Reading the Interface: A Minibinder on Bacterial L-Dopachrome Isomerase

What does a binder meet on this target? It meets a surface of mixed character: exposed aromatic rings, a proline, a lysine, and glycine-rich stretches where the backbone itself is open to hydrogen bonds. The target is L-dopachrome isomerase from Bacteria, and the binder is a minibinder of 66 residues. Everything here is computed, not measured: the structures are models, and the outcomes are predictions taken from how a model judges the interface.

Target sequence: MPFVRLETSATLTDDVRRKLCASLSQAAAKGLGKPEQYVMTSVIPSVMSMSGTPAPAAFVDLRSIGGLSPAVNRALAKAIGGIVQETLNIPGERIFLNFTDVSGTNWGWQGSTLG
Starting binder sequence: SLRRQERAALQMLRDYEATFREKAREAAESGENPEELYRWPRRNYLQARRLLRRFLERVRRALRAQ

This is the structural model for those sequences.
């Protein structure tokens, strides 16, 4: 079960938000080798600072029950980072990603846990 | 309901299996190194199968106690 949250200070129209939710969902499913049916994506407008400046920035928080590795994470960073950079016109140096491996025991679903 | 939880878990397992089969087919058709292309989807399927079997055991135990 992957979850991808994008926070950005770039301008978000309804069309851009829908495009990002779809693109991030597809990229996460492909990069993790997991069914897209269980991928959740969220795009949140935020007030952000990086390097002491409010210029547009983005942070991607990707959580997954397994399926992460140095190689997978590098591929996801390239694919997702590229989507964010291209869609929001944010320089790559102002886009950070975090990858968190989650135990199934710490992931709630259907009134229980997956572990 | 417990029956809904059981059905949802079985469906998730089927979806993980289908994703693995799809990625295996793509690898075979592309001519790329199959072990590199299969390794992640297969690992994800096996991990999901292990987790969902444990989830199903809990649900089925609860159903028997009713």
């Amino acid at each position: 079960m992957p979850f991808v949250r994008l926070e950005t200070s770039a301008t978000l129209t309804d069309d851009v938000r829908r495009k990002l939710c779809a693109s991030l969902s597809q990229a996460a499913a492909k990069g993790l080798g997991k069914p897209e049916q269980y991928v959740m994506t969220s795009v949140i407008p935020s007030v952000m600072s990086m390097s002491g400046t409010p210029a547009p920035a983005a942070f991607v928080d990707l959580r997954s029950i397994g399926g992460l590795s140095p190689a997978v994470n590098r591929a996801l960073a390239k694919a997702i980072g590229g989507i964010v950079q291209e869609t929001l016109n944010i320089p790559g140096e102002r886009i950070f990603l975090n990858f968190t491996d989650v135990s199934g025991t710490n992931w709630g679903w259907q009134g229980s846990t997956l572990g | 309901s417990l029956r809904r939880q059981e059905r949802a878990a079985l469906q998730m397992l089927r979806d993980y299996e289908a994703t693995f089969r799809e990625k295996a087919r793509e690898a075979a058709e592309s001519g790329e190194n199959p072990e590199e292309l299969y390794r992640w989807p297969r690992r994800n399927y096996l991990q999901a199968r292990r987790l969902l079997r444990r989830f199903l055991e809990r649900v089925r135990r609860a159903l028997r106690a009713q």

How does the starting binder sit? Two of its helices face the target. On helix 1, binder Met12 packs against target Met1, Tyr38 and Trp109, while Asp15, Tyr16 and Thr19 lie near target Lys34, Pro35 and Tyr38. On helix 2, Trp40 packs on target Ser69 and Val72, Asn44 reaches the Leu32 backbone, Phe55 packs on Trp109, and Arg58 bonds to the backbone of Thr113 and Gly115.

1. Q: Binder Asn33 lies in a loop, without a steady target contact. What does N33D do?
A: The candidate is predicted to bind about as well as the best design so far, which is kept. Asp33 has no steady contact either, so the added negative charge probably has little nearby to act on.

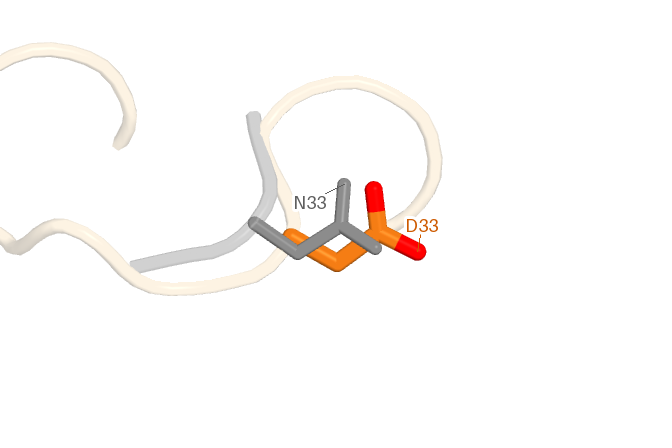
Close-up of N33D, with the old side chain gray and the new one orange; no target residue is near enough to be drawn in blue. Dashes in these pictures mark polar contacts in a single prediction; the text goes by what most predictions agree on, which may be fewer bonds.

2. Q: What follows from M12F + D15R + Q47F, two replacements on helix 1 and one on helix 2?
A: The candidate is predicted to bind far worse, and the best design so far stands. Met12 had packed on target Met1, Tyr38 and Trp109, Asp15 had bonded to Tyr38, and Gln47 had grazed Ile65, Gly66 and Gly67. The model gives no trustworthy placement for the new residues. Reversing the charge at 15 may hurt, but the three changes cannot be separated.

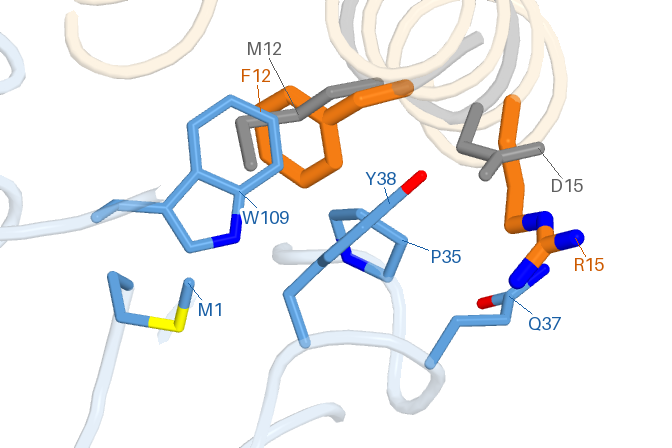
M12F and D15R laid onto the earlier design's pose, near target Met1, Pro35, Gln37, Tyr38 and Trp109.

3. Q: Now M12Q + K23R, both on helix 1. Does a polar side chain serve at position 12?
A: This candidate is predicted to weaken binding, so the best design so far is unchanged. Met12 packs among target Met1, Tyr38 and Trp109, and Lys23 only skims Lys30. The new contacts cannot be read with confidence. Gln12 is more polar than Met and plausibly suits that greasy setting less, though K23R came along with it.

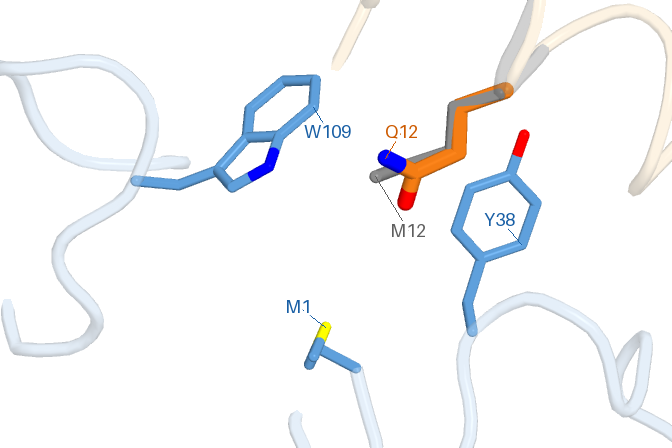
Close-up of M12Q beside target Met1, Tyr38 and Trp109.

4. Q: What of A9R + M12I + P41L, with positions 9 and 12 on helix 1 and 41 on helix 2?
A: It is much less likely to bind, by the model, and is not carried forward. Ala9 had lightly touched target Trp109, Met12 had its usual three partners, and Pro41 had no steady contact. No dependable pose shows what replaced them. A long, charged Arg9 may crowd the place of a small Ala, but nothing isolates its effect.

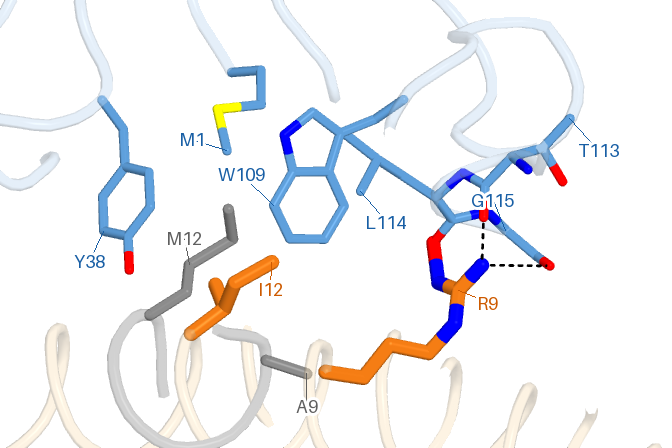
Close-up of M12I and A9R near target Met1, Tyr38, Trp109, Thr113, Leu114 and Gly115.

5. Q: Y16W + T19F puts larger aromatic groups on helix 1, facing target Lys34 and Pro35. What happens?
A: The pair is predicted to improve binding and becomes the best design so far. Trp16 keeps the packing on Lys34 and Pro35 but gives up Tyr16's bond to the Met1 backbone. Phe19 adds Gly33 to the Lys34 and Pro35 that Thr19 touched. Met12's backbone bond to Tyr38 also goes. Broader nonpolar surface may outweigh the losses, though the pair shares the credit.

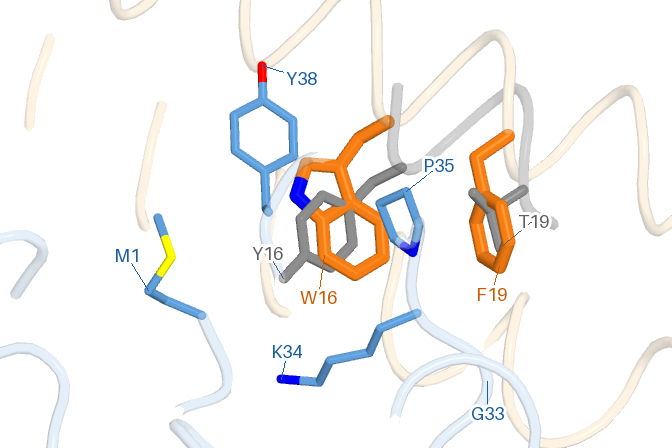
Close-up of Y16W and T19F near target Met1, Gly33, Lys34, Pro35 and Tyr38.

6. Q: Binder Ala9, on helix 1, just grazes target Trp109. Would the larger side chain of A9L help?
A: No: alone, this replacement is predicted to diminish binding, and the best design so far stays. Yet Leu9 does pack on Trp109, and Phe55 gains Leu114, while Pro41 loses Gly33. The contacts do not really explain the drop; perhaps the extra bulk disturbs the fit nearby.

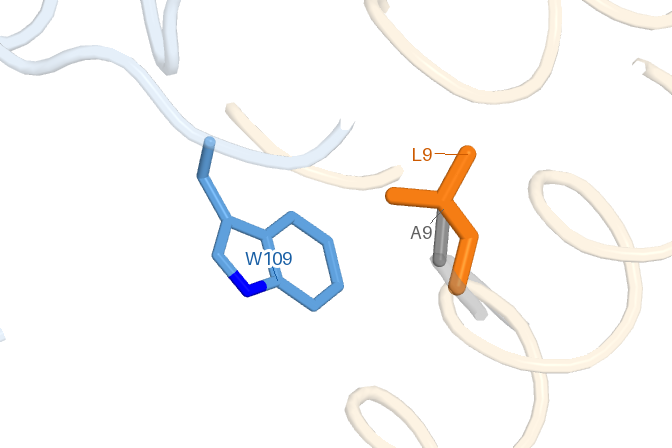
Close-up of A9L beside target Trp109.

7. Q: Next comes F19K + L52Q, one replacement on each helix. Can charge and polarity stand in for nonpolar groups?
A: The candidate is predicted to bind far worse and is set aside. Phe19 had packed on target Gly33, Lys34 and Pro35, and Leu52 had brushed Trp109 and Leu114. The new pose is too uncertain to read. Lys19 would bring positive charge close to target Lys34, a likely source of repulsion, but L52Q may contribute too.

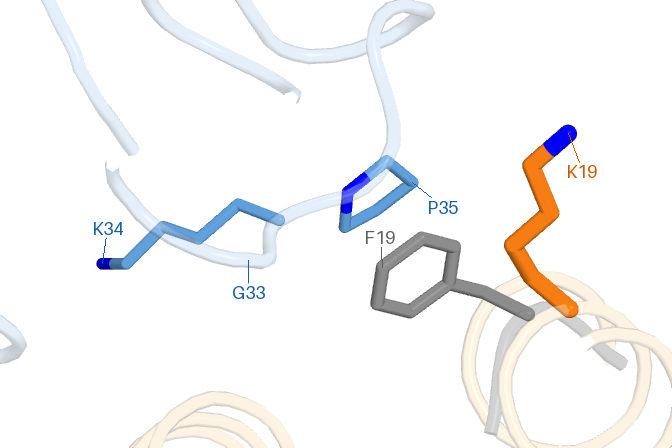
F19K laid onto the earlier design's pose, near target Gly33, Lys34 and Pro35.

8. Q: How does F19N + N44I + F55A fare, with 19 on helix 1 and the others on helix 2?
A: Binding is predicted to be sharply impaired, and the best design so far holds. Phe19 had covered target Gly33, Lys34 and Pro35; Asn44 had bonded to the Leu32 and Gly33 backbones and packed on Lys34; Phe55 had packed on Trp109 and Thr113. No reliable new contacts emerge. Losing two aromatic side chains probably costs nonpolar packing, though the shares are unknown.

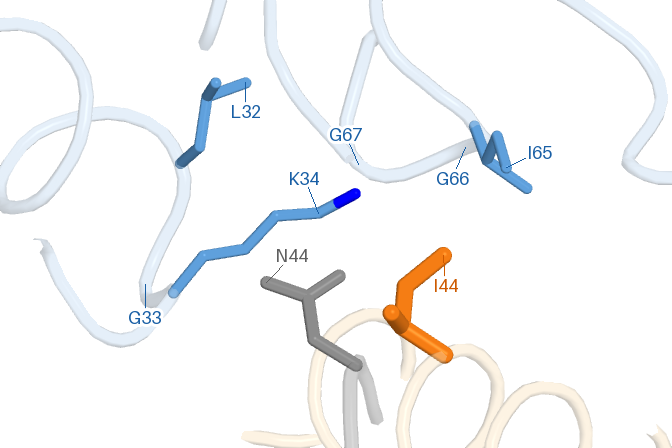
Close-up of N44I near target Leu32, Gly33, Lys34, Ile65, Gly66 and Gly67.

9. Q: A8S + M12L + F19H touches three helix 1 positions. Are these milder swaps tolerated?
A: Together they are predicted to weaken binding greatly, so nothing is carried forward. Ala8 had packed on target Trp109 and Gln110, Met12 on Met1, Tyr38 and Trp109, and Phe19 on Gly33, Lys34 and Pro35. The replacements have no pose worth trusting. His19 is aromatic but more polar than Phe, which may matter; the bundle leaves that open.

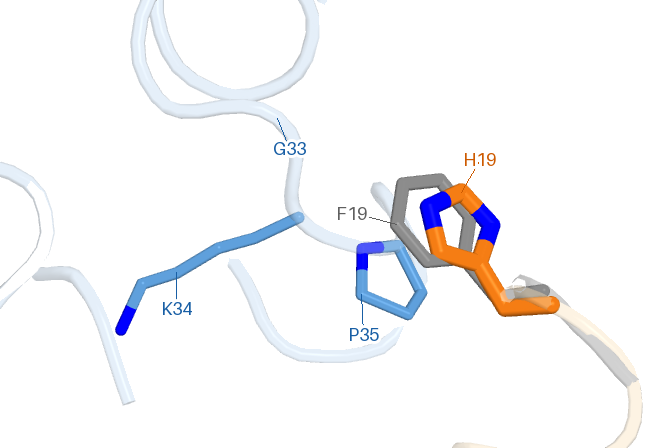
Close-up of F19H near target Gly33, Lys34 and Pro35.

10. Q: On helix 2, R43A + R58F removes two positive charges. What do they contribute?
A: The candidate is much less likely to bind, by the model, and the best design so far remains. Arg43 had merely skimmed target Gly67, whereas Arg58 had bonded to the backbone of Thr113 and Gly115. The new contacts are unclear. Phe58 has no side-chain group to make such hydrogen bonds, a plausible reason for the fall, although R43A is mixed in.

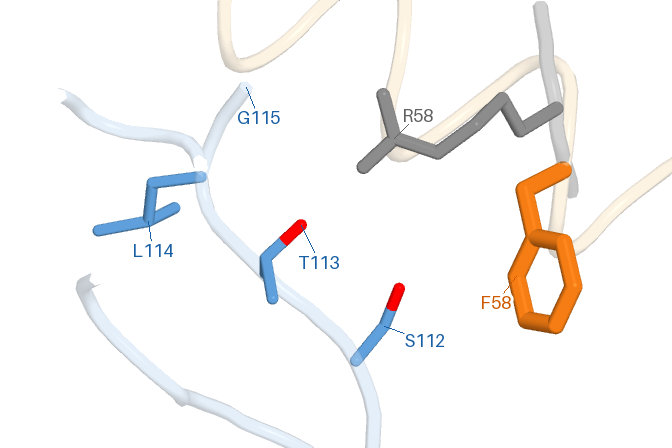
Close-up of R58F near target Ser112, Thr113, Leu114 and Gly115.

11. Q: W16F + F19Y + R58N keeps aromatics at 16 and 19 on helix 1 but shortens position 58 on helix 2. Is that enough?
A: The candidate is predicted to impair binding, and the best design so far is kept. Phe16 still packs on target Lys34 and Pro35 and adds Tyr38, and Tyr19 keeps all of Phe19's partners. Asn58, however, has no steady contact where Arg58 bonded to the Thr113 and Gly115 backbones. That loss is the clearest suspect, not a proven cause.

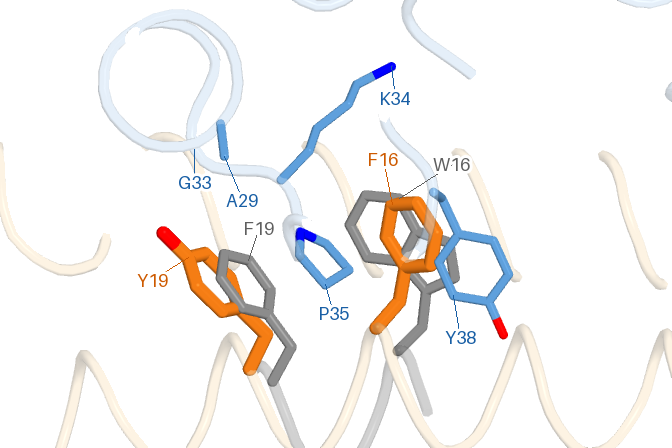
Close-up of F19Y and W16F near target Ala29, Gly33, Lys34, Pro35 and Tyr38.

12. Q: Binder Pro41, near the start of helix 2, packs on target Gly33. What does P41Y change?
A: This single replacement is predicted to strengthen binding, making it the best design so far. Tyr41 still packs on Gly33, and neighboring Trp40 now packs on Gly31, Leu32 and Gly33 instead of Val72. Asn44 loses its packing on Lys34. Tyr's larger aromatic surface may favor this arrangement.

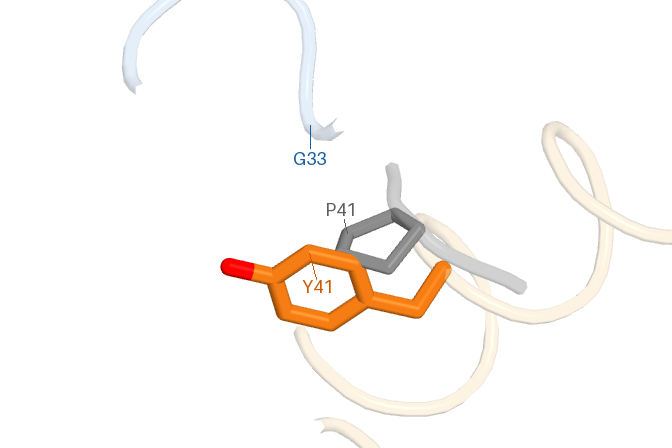
Close-up of P41Y beside target Gly33.

13. Q: M12Y + F19N on helix 1 and L52T on helix 2 arrive together. Can the interface absorb them?
A: It is predicted to bind far worse, and the best design so far stays put. Met12 had packed on target Met1, Tyr38 and Trp109, and Phe19 on Gly33, Lys34 and Pro35; Leu52 had no steady contact. The new pose is not dependable. Small, polar Asn19 probably covers less nonpolar surface than Phe, but Tyr12 may also be at fault.

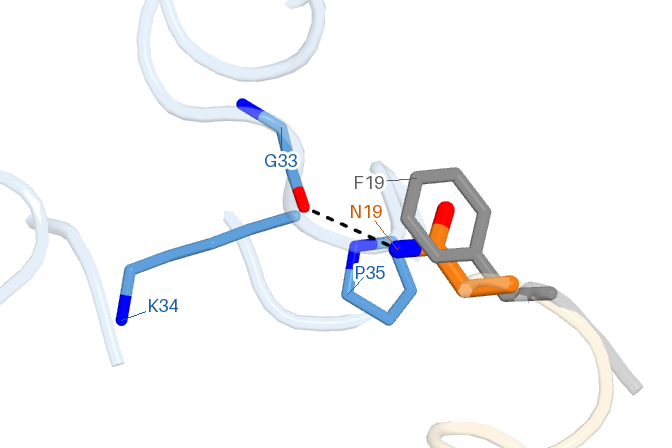
Close-up of F19N near target Gly33, Lys34 and Pro35.

14. Q: What about R25A on helix 1 with Q47E + F55K on helix 2?
A: The model expects binding about level with the best design so far, which is retained. Position 25 lacks steady contact before and after, and Glu47 only grazes target Gly67. Lys55 trades Phe55's packing on Trp109 and Thr113 for hydrogen bonds to Ser112 and the Thr113 backbone. Those polar contacts may offset the lost packing.

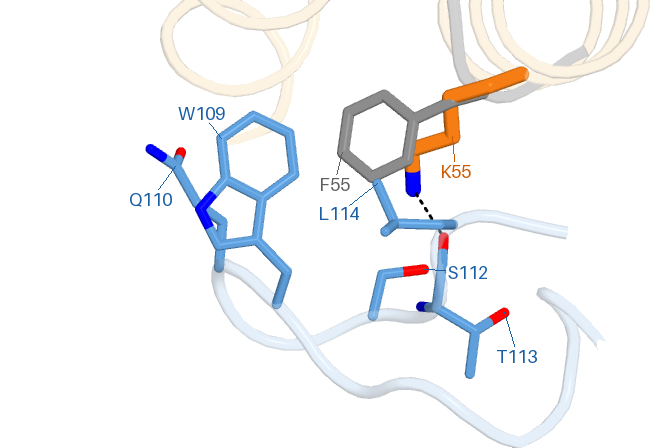
Close-up of F55K near target Trp109, Gln110, Ser112, Thr113 and Leu114.

15. Q: Three helix 2 replacements come next, W40F + N44P + A48M. What do they do as a set?
A: The set is predicted to boost binding and becomes the best design so far. Phe40 keeps target Leu32 and Gly33 but drops Gly31. Pro44 packs on Lys34, replacing Asn44's bonds to the Leu32 and Gly33 backbones, and Met48 lightly touches Met1. Elsewhere, Ala9 gains Trp109 and Trp16 gains Tyr38. Added nonpolar contact may help, but no single replacement can claim it.

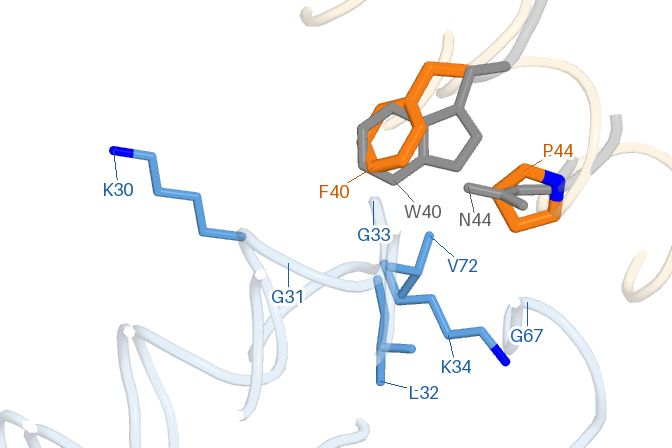
Close-up of W40F and N44P near target Lys30, Gly31, Leu32, Gly33, Lys34, Gly67 and Val72.

16. Q: Binder Gln47, on helix 2, skims target Ile65, Gly66 and Gly67. Does the shorter side chain of Q47N matter?
A: Hardly: it is predicted to leave binding about the same, and the best design so far is unchanged. Asn47 grazes only Ile65, and Ala9 loses its packing on Trp109. Contacts this light at 47 probably contribute little.

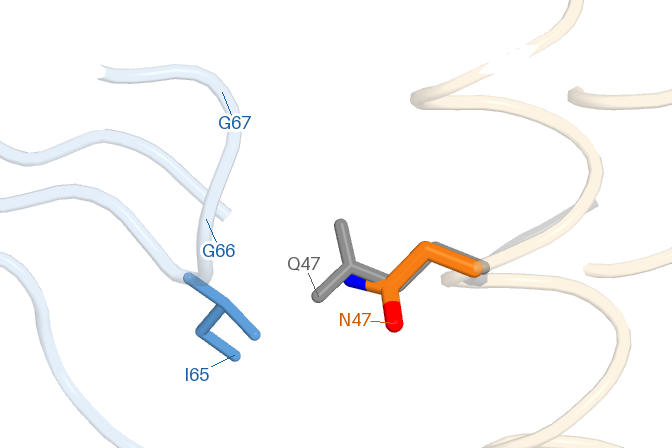
Close-up of Q47N near target Ile65, Gly66 and Gly67.

17. Q: Finally, F19Y + R25E on helix 1 joins P44N on helix 2. Do extra hydrogen bonds pay?
A: The candidate is predicted to bind worse, so the best design so far stands. Tyr19 keeps target Gly33, Lys34 and Pro35 and adds a bond to the Lys34 backbone; Asn44 regains bonds to the Leu32 and Gly33 backbones but loses packing on Lys34. Position 25 still has no steady contact. More hydrogen bonds do not explain a decline, and the cause stays unresolved.

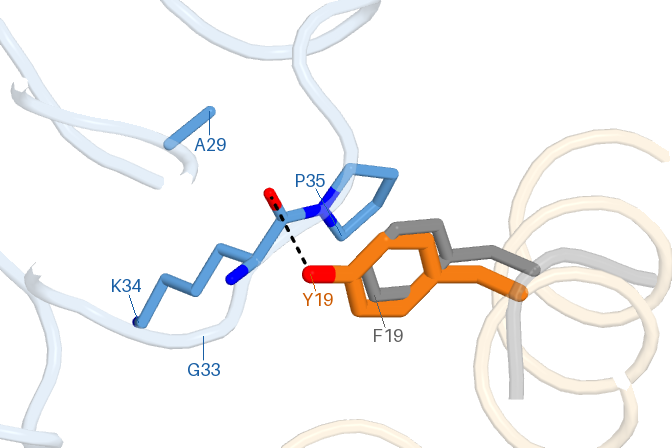
Close-up of F19Y near target Ala29, Gly33, Lys34 and Pro35.

The overall best is therefore the design from candidate 15, carrying Y16W + T19F + P41Y + W40F + N44P + A48M. It is predicted to bind far better than the start.

Final binder sequence: SLRRQERAALQMLRDWEAFFREKAREAAESGENPEELYRFYRRPYLQMRRLLRRFLERVRRALRAQ

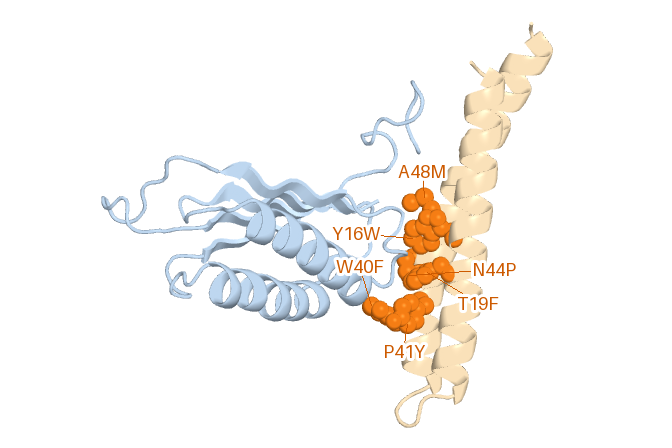
The whole final complex, with the target pale blue, the binder pale orange, and side chains that differ from the start shown as orange spheres.

What, then, does this target want from a binder? Along Gly33, Lys34 and Pro35, the predictions favor broad aromatic side chains at binder positions 16 and 19. Phe19 is the best choice seen; Lys, Asn, His and Tyr there all appear in weaker candidates, though always with other changes. At position 41, Tyr is favored over Pro, and that comparison stands alone. Phe40, Pro44 and Met48 are favored only as a set.

Near Met1, Tyr38 and Trp109, the predictions favor keeping Met12: Phe, Gln, Ile, Leu and Tyr all belong to losing combinations, so the preference is consistent but not isolated. Next to it, position 9 should stay small, since Leu alone is predicted to hurt despite touching Trp109. Around Thr113 and Gly115, a long side chain able to hydrogen bond to the backbone looks valuable: keep Arg58, as Phe and Asn appear only in weaker mixtures. Position 55 seems more flexible, because Lys came in a candidate that held level, while Ala came in one that fell far.

What should be avoided? Positive charge facing Lys34, bulk at position 9, and the loss of Arg58 are the main risks the predictions suggest. Counting contacts is not enough either, since some candidates gain them and still fall behind. Effort is better spent away from positions 33 and 47, where N33D and Q47N, each tried alone, barely shift the prediction.